# A helical minibinder against a Psychrobacter PIN domain

A phenylalanine on a surface helix marked the site that a 76-residue minibinder was modelled to occupy on the PIN domain-containing protein from Psychrobacter.

Target sequence: MADICILDTSIILNILNVPNKNQNRVEVLDEFKTYAESNCRFIIPLVVAVEVGNHISQNGNGDTRREIAKQFVDMMQKTFDGSSPFEISNFDLKLEWRNWINEFIVRAGQNKTATKPNEGMSLTDLSIIKEYEDIQDKNKANRNKHVQVFIWSLDSDLIHYGHSY

Starting binder sequence: SEGFRREIQRIYREFKGTVKKVPEGRERALEETKEILRRYRSVEKRMKKAGVYDEDVIRMLLQFILLVEYKIKQLQ

A model of the two together, with the target as the first chain:
């Protein structure tokens, strides 16, 4: 069974070269190569796909936004058709949020870091963490205990999931 | 589908060799990289015709195709 790599928003923005959201593109593309060489499954949470779309329409001039939107739509269409290496998660947001959305009250109120006292955890970040926990729990319940699950992120709050420190 | 897996990996090693030559000849590297993509498209067709359903092999092919496509864009 292949290892499972859950992508956050910033990774896809770098891959797509979204203006003002592409500072780490060289590093991200190198990491993508490494994960592809180990045949990882690339999982895109639906909430992440929505956030990527929002950033594309809010960054760059009209021609750039249109070109990147075209690339994003092509990626998503191929993903739905089974013609890309990406998978959209089957995480049922309606059911999942009903189970844990109350945690957002605490998470939104807590500061992410001492240097970000006016910023709490986003609902997207909480949803990504819950997708990670769901996949991890399912792997432990099955004979897939040897499969590594991790969040691929540039965010220090997310990089600890599935990575050893 | 072991034969297809080995062919996909062999083409990937050739792709890495093509990437190493970019500083000396960008236009030639672009043409060689496009040939790599054509070879992967041929593998894809042959796998489909043969009814290959191995998820790991299909995923490997699609990942390497995407890497090659990104390189072509970079060289253009």
């Amino acid at each position: 069974m292949a290892d499972i790599c859950i992508l956050d928003t910033s990774i896809i923005l770098n891959i797509l070269n979204v203006p003002n959201k592409n500072q780490n593109r060289v590093e991200v593309l190198d990491e993508f190569k490494t994960y592809a060489e180990s045949n990882c499954r690339f999982i895109i949470p639906l909430v992440v796909a929505v956030e990527v779309g929002n950033h594309i329409s809010q960054n760059g001039n009209g021609d750039t936004r249109r070109e990147i939107a075209k690339q994003f739509v092509d990626m998503m269409q191929k993903t739905f058709d089974g013609s890309s290496p990406f998978e959209i998660s089957n995480f049922d947001l309606k059911l999942e949020w009903r189970n844990w959305i109350n945690e957002f009250i605490v998470r939104a109120g807590q500061n992410k870091t001492a240097t970000k006292p006016n910023e709490g955890m986003s609902l997207t970040d909480l949803s990504i963490i819950k997708e990670y926990e769901d996949i991890q729990d399912k792997n432990k319940a099955n004979r897939n205990k040897h499969v590594q699950v991790f969040i691929w992120s540039l965010d220090s709050d997310l990089i600890h999931y599935g990575h050893s420190y | 589908s072991e034969g297809f897996r080995r062919e996909i990996q062999r083409i990937y090693r050739e792709f890495k060799g093509t990437v190493k030559k970019v500083p000396e000849g960008r236009e030639r590297a672009l043409e060689e990289t496009k040939e790599i993509l054509r070879r992967y498209r041929s593998v894809e067709k042959r796998m489909k015709k043969a009814g290959v359903y191995d998820e790991d092999v299909i995923r490997m092919l699609l990942q390497f195709i995407l890497l090659v496509e990104y390189k072509i864009k970079q060289l253009q």

Every complex described here was predicted, and each effect on binding was computed from the modelled interface rather than measured.

The phenylalanine, target Phe32, initially lay against Leu66, Leu67 and Tyr70 of the binder's third helix. Further along that helix, Arg59 and Gln63 hydrogen-bonded to the target's Asn39–Cys40 loop, and Leu62 rested on its Ser83–Pro85 loop. Each mutant of the binder was compared with the parent, meaning the best design up to that point.

## The serine–proline loop and target Arg25

Leu62Tyr was predicted to boost binding and was carried forward. The tyrosine covered the same target residues as the leucine, Ser83, Ser84 and Pro85, while binder Tyr70 lost contact with target Phe32. An aromatic ring with a polar tip plausibly suited a surface made of proline and serines.

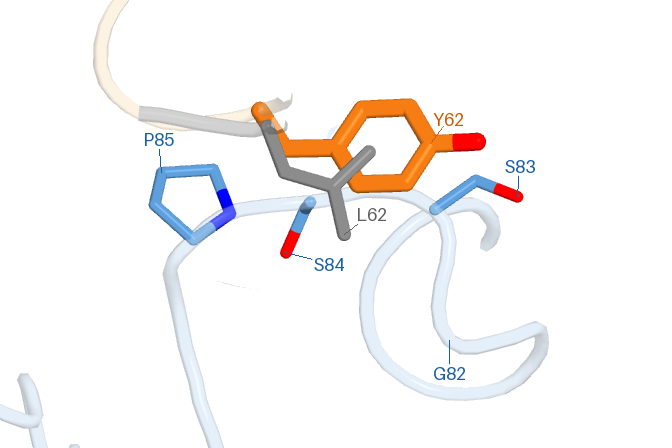
Leu62Tyr beside target Gly82 to Pro85, with the old side chain in gray, the new one in orange and target residues in blue. Throughout, dashed lines are the polar contacts of just the one model drawn; the text counts only contacts that most of the models share.

With Lys73Glu, computed binding went up, and this mutant became the parent. The lysine had only grazed target Gln71, whereas the glutamate formed a salt bridge with target Arg25. Replacing a positive charge with a negative one near that arginine probably improved the local electrostatics.

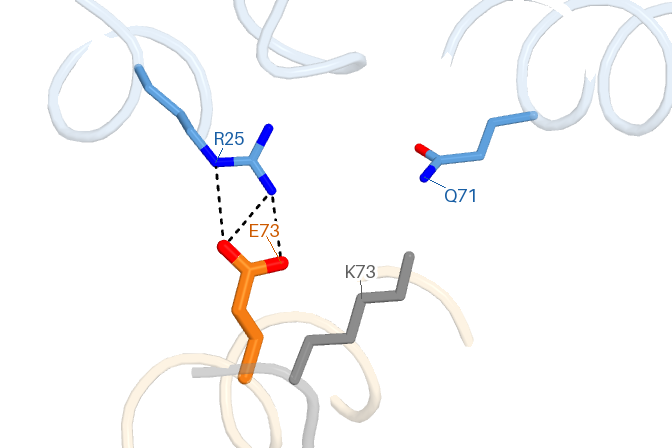
Lys73Glu with target Arg25 and Gln71.

## The binder's outer surface and the rim at target Ala36

Tyr53Gln left computed binding essentially unchanged and was not kept. Neither side chain at this binder loop position made lasting contact with the target.

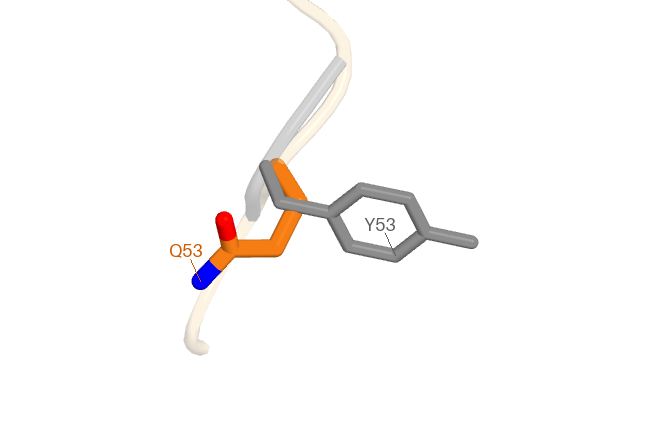
Tyr53Gln, with no target residue near enough to draw.

The Lys21Arg mutant matched the parent in silico and was set aside. The exchange preserved a positive charge on the first helix, where neither residue engaged the target.

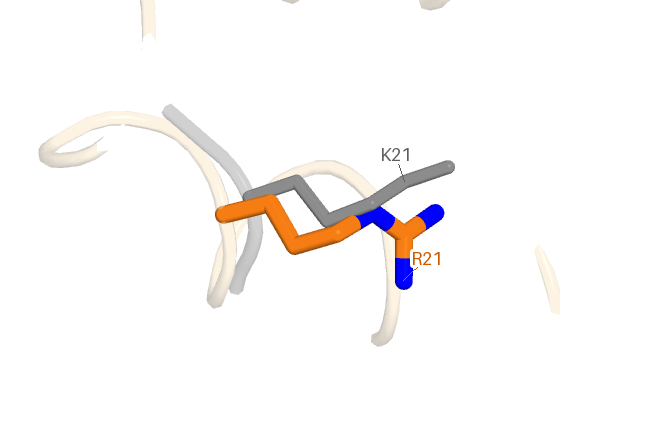
Lys21Arg, with no target residue in drawing range.

Phe64Tyr had little predicted effect, so the parent stood. This third-helix phenylalanine skimmed target Ala36, and the tyrosine merely brushed Ala36 and Glu37, its hydroxyl gaining no hydrogen bond to the target.

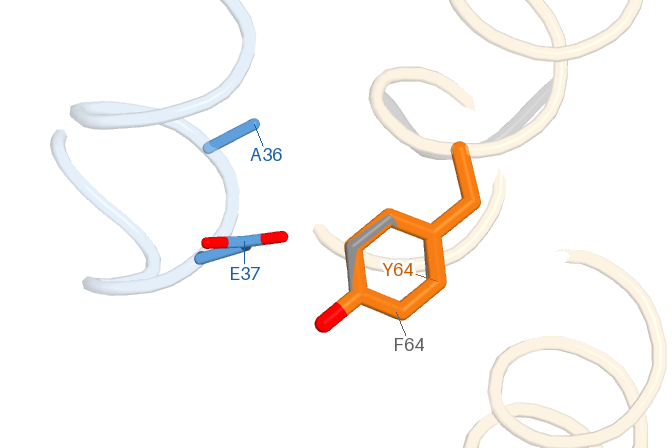
Phe64Tyr near target Ala36 and Glu37.

## The contact face of the third helix

Tyr62Trp + Tyr70Ser was predicted to diminish binding sharply and was dropped. Tryptophan still covered the target's Ser83–Pro85 loop, but Ser70 reached only target Leu29, where the tyrosine had also lain against Arg25. Binder Arg59 lost its hydrogen bonds to target Asn39 as well. Either the larger ring or the shortened side chain could have been responsible.

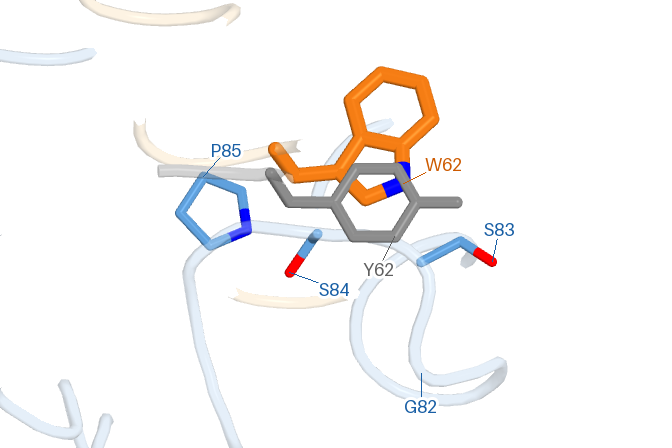
The Tyr62Trp mutation beside target Gly82 to Pro85.

Leu67Lys + Glu73Gln underperformed heavily in silico and was also discarded. In the parent, Leu67 had nestled against target Phe32 and Lys33, and Glu73 had paired with target Arg25. The mutant could not be placed reliably, so its contacts were unknown. A lysine in a nonpolar contact beside another lysine was a likely liability, although its effect was not separated from the loss of the acid.

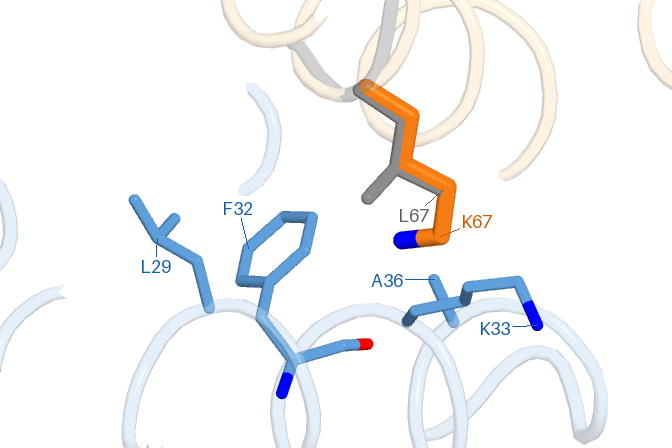
Leu67Lys laid onto the parent's pose, with target Leu29, Phe32, Lys33 and Ala36.

Computed binding held steady with Glu73Asp, and glutamate stayed. The shorter acid gave up the salt bridge to target Arg25, while binder Gln63 gained contact with target Asn39 and binder Tyr70 with target Phe32. Those gains may have compensated, or the charge at position 73 may have mattered more than the bridge itself.

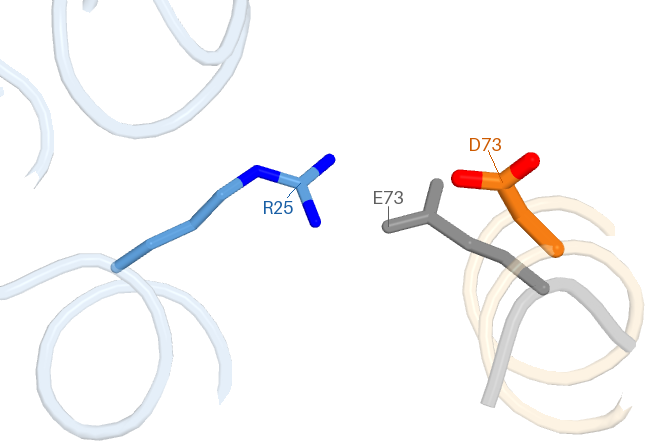
Glu73Asp with target Arg25.

## The target's two loops

Asp56Asn performed on a par with the parent in silico and was not adopted. Both residues, early in the third helix, only lightly touched target Asn39 in this comparison, suggesting that the charge contributed little.

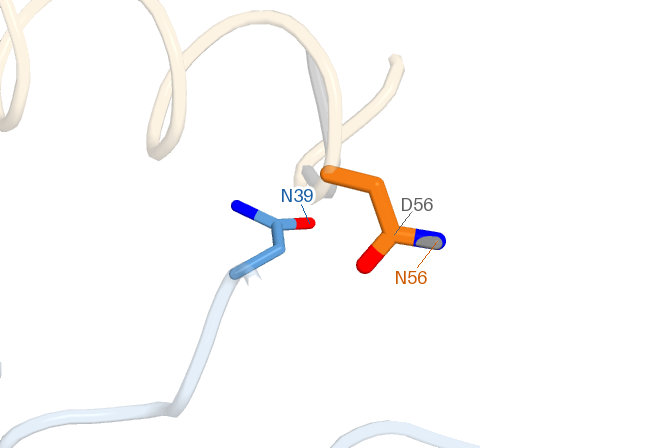
Asp56Asn near target Asn39.

With Tyr62Gln, computed binding went down, and tyrosine was retained. Glutamine still lay along target Ser83, Ser84 and Pro85, and binder Tyr70 regained target Phe32, so the contacts alone did not explain the decline. A flexible amide may have been a poorer partner for proline than a flat ring.

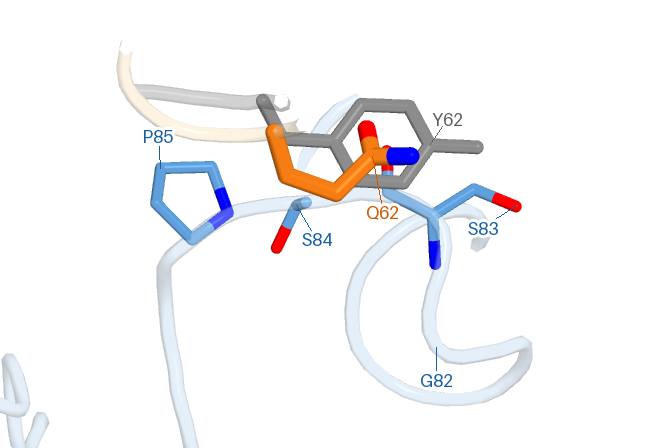
Tyr62Gln beside target Gly82 to Pro85.

Glu55Lys + Gln63Ser outperformed the parent in silico, and both mutations were carried forward. Neither residue at position 55 had a stable target contact. Gln63 had touched target Phe32, Ala36, Phe42 and Pro85 and hydrogen-bonded to Asn39 and the Cys40 backbone, whereas serine kept only Phe32 and Ala36. Binder Arg59 now lay against target Cys40 and bonded to its backbone, binder Met60 met target Asn39, and binder Leu66 left target Pro85. The smaller residue may have let its neighbours settle against the loop, but the charge reversal at 55 could also have contributed.

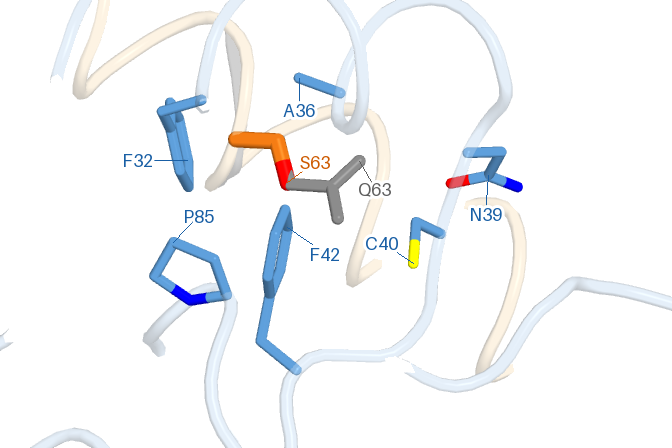
The Gln63Ser mutation among target Phe32, Ala36, Asn39, Cys40, Phe42 and Pro85.

Arg59Tyr + Tyr62Glu sent computed binding steeply down and was rejected. Arg59 had hydrogen-bonded to the target's Asn39 side chain and the backbone of Asn39 and Cys40, despite the like charge of nearby Arg41. Tyr59 instead rested on target Arg41 and Pro85 and bonded to Glu87, while binder Asp56 and Met60 lost their hold on target Asn39. Glu62 remained on the serine–proline loop. Release of the Asn39 loop and loss of the ring at 62 were both plausible costs.

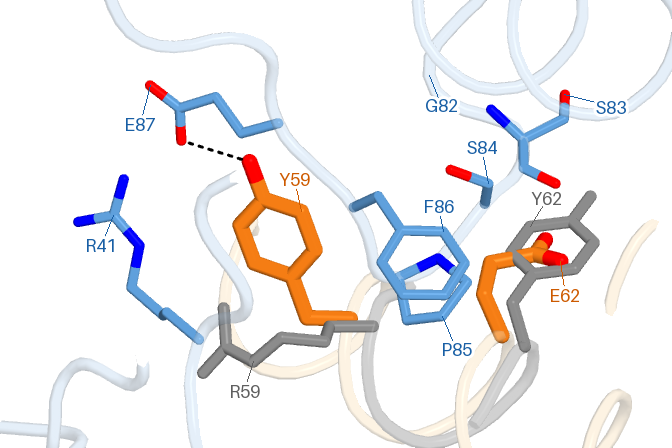
Arg59Tyr + Tyr62Glu with target Arg41 and Gly82 to Glu87.

Tyr62Phe was predicted to diminish binding, so tyrosine again stayed. The binder shifted, and the ring met target Lys78, Ser84 and Pro85 but no longer Ser83. Binder Glu44 and Lys48 formed salt bridges with target Lys78 and Asp81, respectively. However, binder Tyr12 moved from target Glu37 to Lys33, losing its hydrogen bond, and the backbone hydrogen bond between binder Asp56 and target Asn39 disappeared. The hydroxyl of Tyr62 may have helped set the pose, although it showed no hydrogen bond to the target.

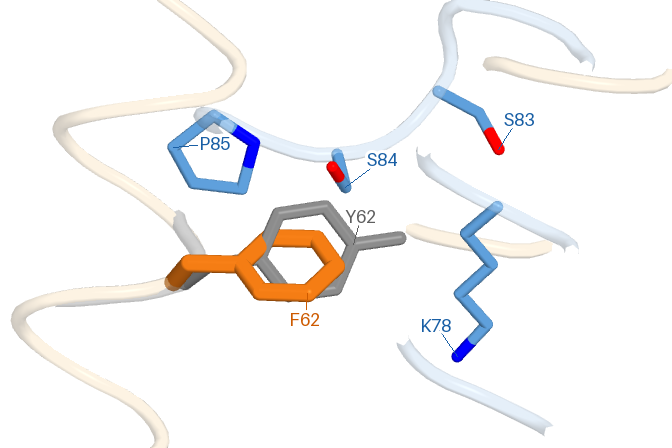
Tyr62Phe, with the parent laid onto the new pose, beside target Lys78, Ser83, Ser84 and Pro85.

## The hydrophobic patch and the binder's flanks

Lys71Ile made no appreciable difference to computed binding and was left out. Although it sat on the third helix, neither side chain consistently reached the target.

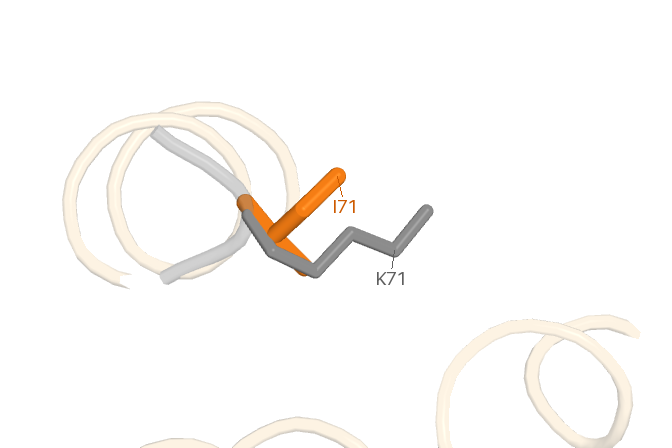
Lys71Ile, with no target residue close enough to show.

The Leu66Phe mutant drew level with the parent in silico, and leucine was kept. Leucine had contacted target Phe32 and Phe86, and the ring added Ile15, Leu29 and Pro85. Binder Met60 also gained a backbone hydrogen bond with target Asn39, but binder Arg59, Ser63 and Phe64 lost packing against target Cys40, Phe32 and Ala36, respectively. The gains and losses apparently cancelled.

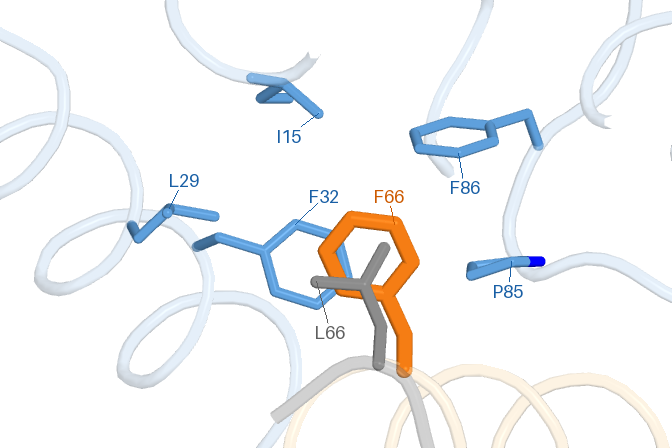
Leu66Phe among target Ile15, Leu29, Phe32, Pro85 and Phe86.

## The second helix and the target's Asn39 loop

Ser42Asp was predicted to be neutral for binding and was not retained. This second-helix position had no regular partner on the target before or after the change.

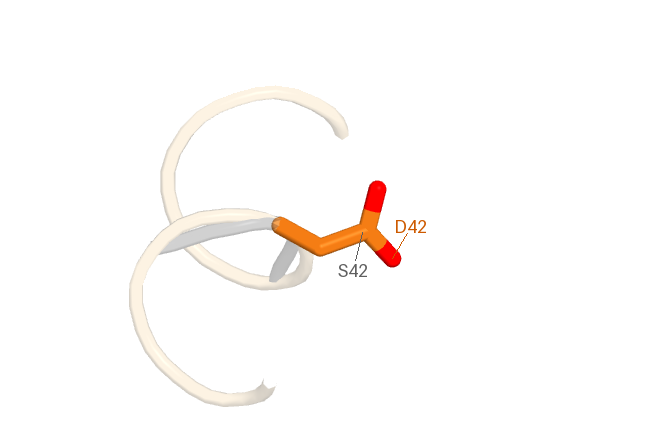
Ser42Asp, with no target residue near enough to appear.

Lys48His + Arg59His underperformed by a wide margin in silico, leaving the parent in place. Position 48 lost only a glancing contact with target Ser83. His59 bonded to the backbone of target Cys40 and Pro85 but lacked arginine's bonds to Asn39, and binder Asp56 lost its own bond to that residue. A new salt bridge between binder Lys55 and target Glu87 did not make up the difference. The contacts pointed to position 59, though neither mutation was tested alone.

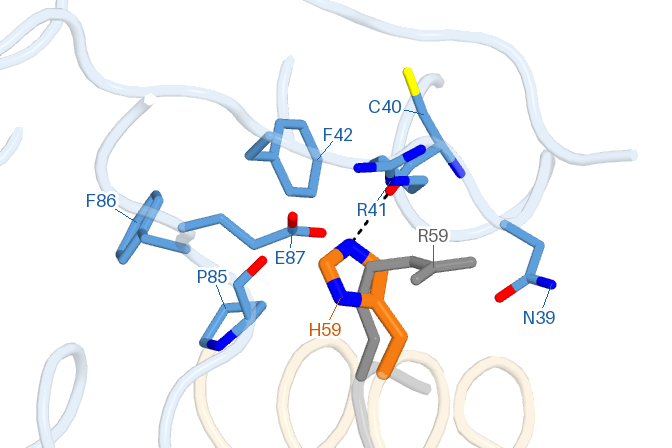
The Arg59His mutation with target Asn39 to Phe42 and Pro85 to Glu87.

## The interface as a whole

The best design of the series carried Glu55Lys + Leu62Tyr + Gln63Ser + Lys73Glu. It far outperformed the starting binder in silico, and its interface was predicted with confidence.

Final binder sequence: SEGFRREIQRIYREFKGTVKKVPEGRERALEETKEILRRYRSVEKRMKKAGVYDKDVIRMLYSFILLVEYKIEQLQ

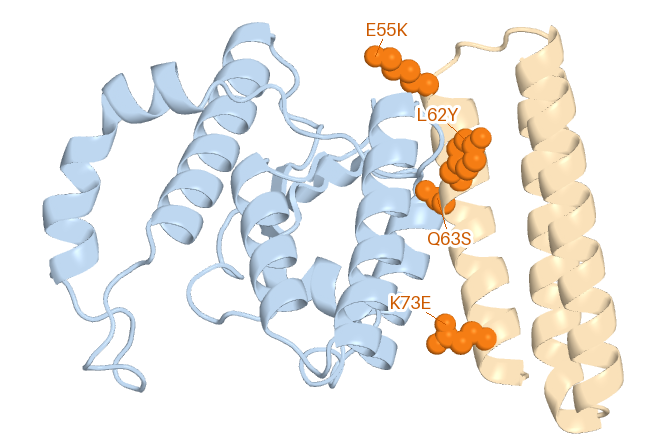
The final complex, with the target in pale blue, the binder in pale orange and side chains that differ from the start as orange spheres.

The predictions favored a helix with a nonpolar centre and polar anchors on either side. Binder Leu66 and Leu67 covered target Phe32, with phenylalanine tolerated at 66, and Tyr70 lay on target Arg25 and Leu29. Arginine at 59 held the target's Asn39–Cys40 loop, while binder Tyr12 bonded to target Glu37. On the serine–proline loop, position 62 did best with a hydroxyl-bearing ring, tyrosine ranking above leucine, glutamine and phenylalanine. Either acid served at 73, and a small serine at 63 was favored together with lysine at 55.

The predictions argued against lysine at 73 and, on the evidence of double mutants only, against replacing Arg59, putting a charge at 67 or shortening Tyr70. Single mutations away from the contact face brought no computed gain.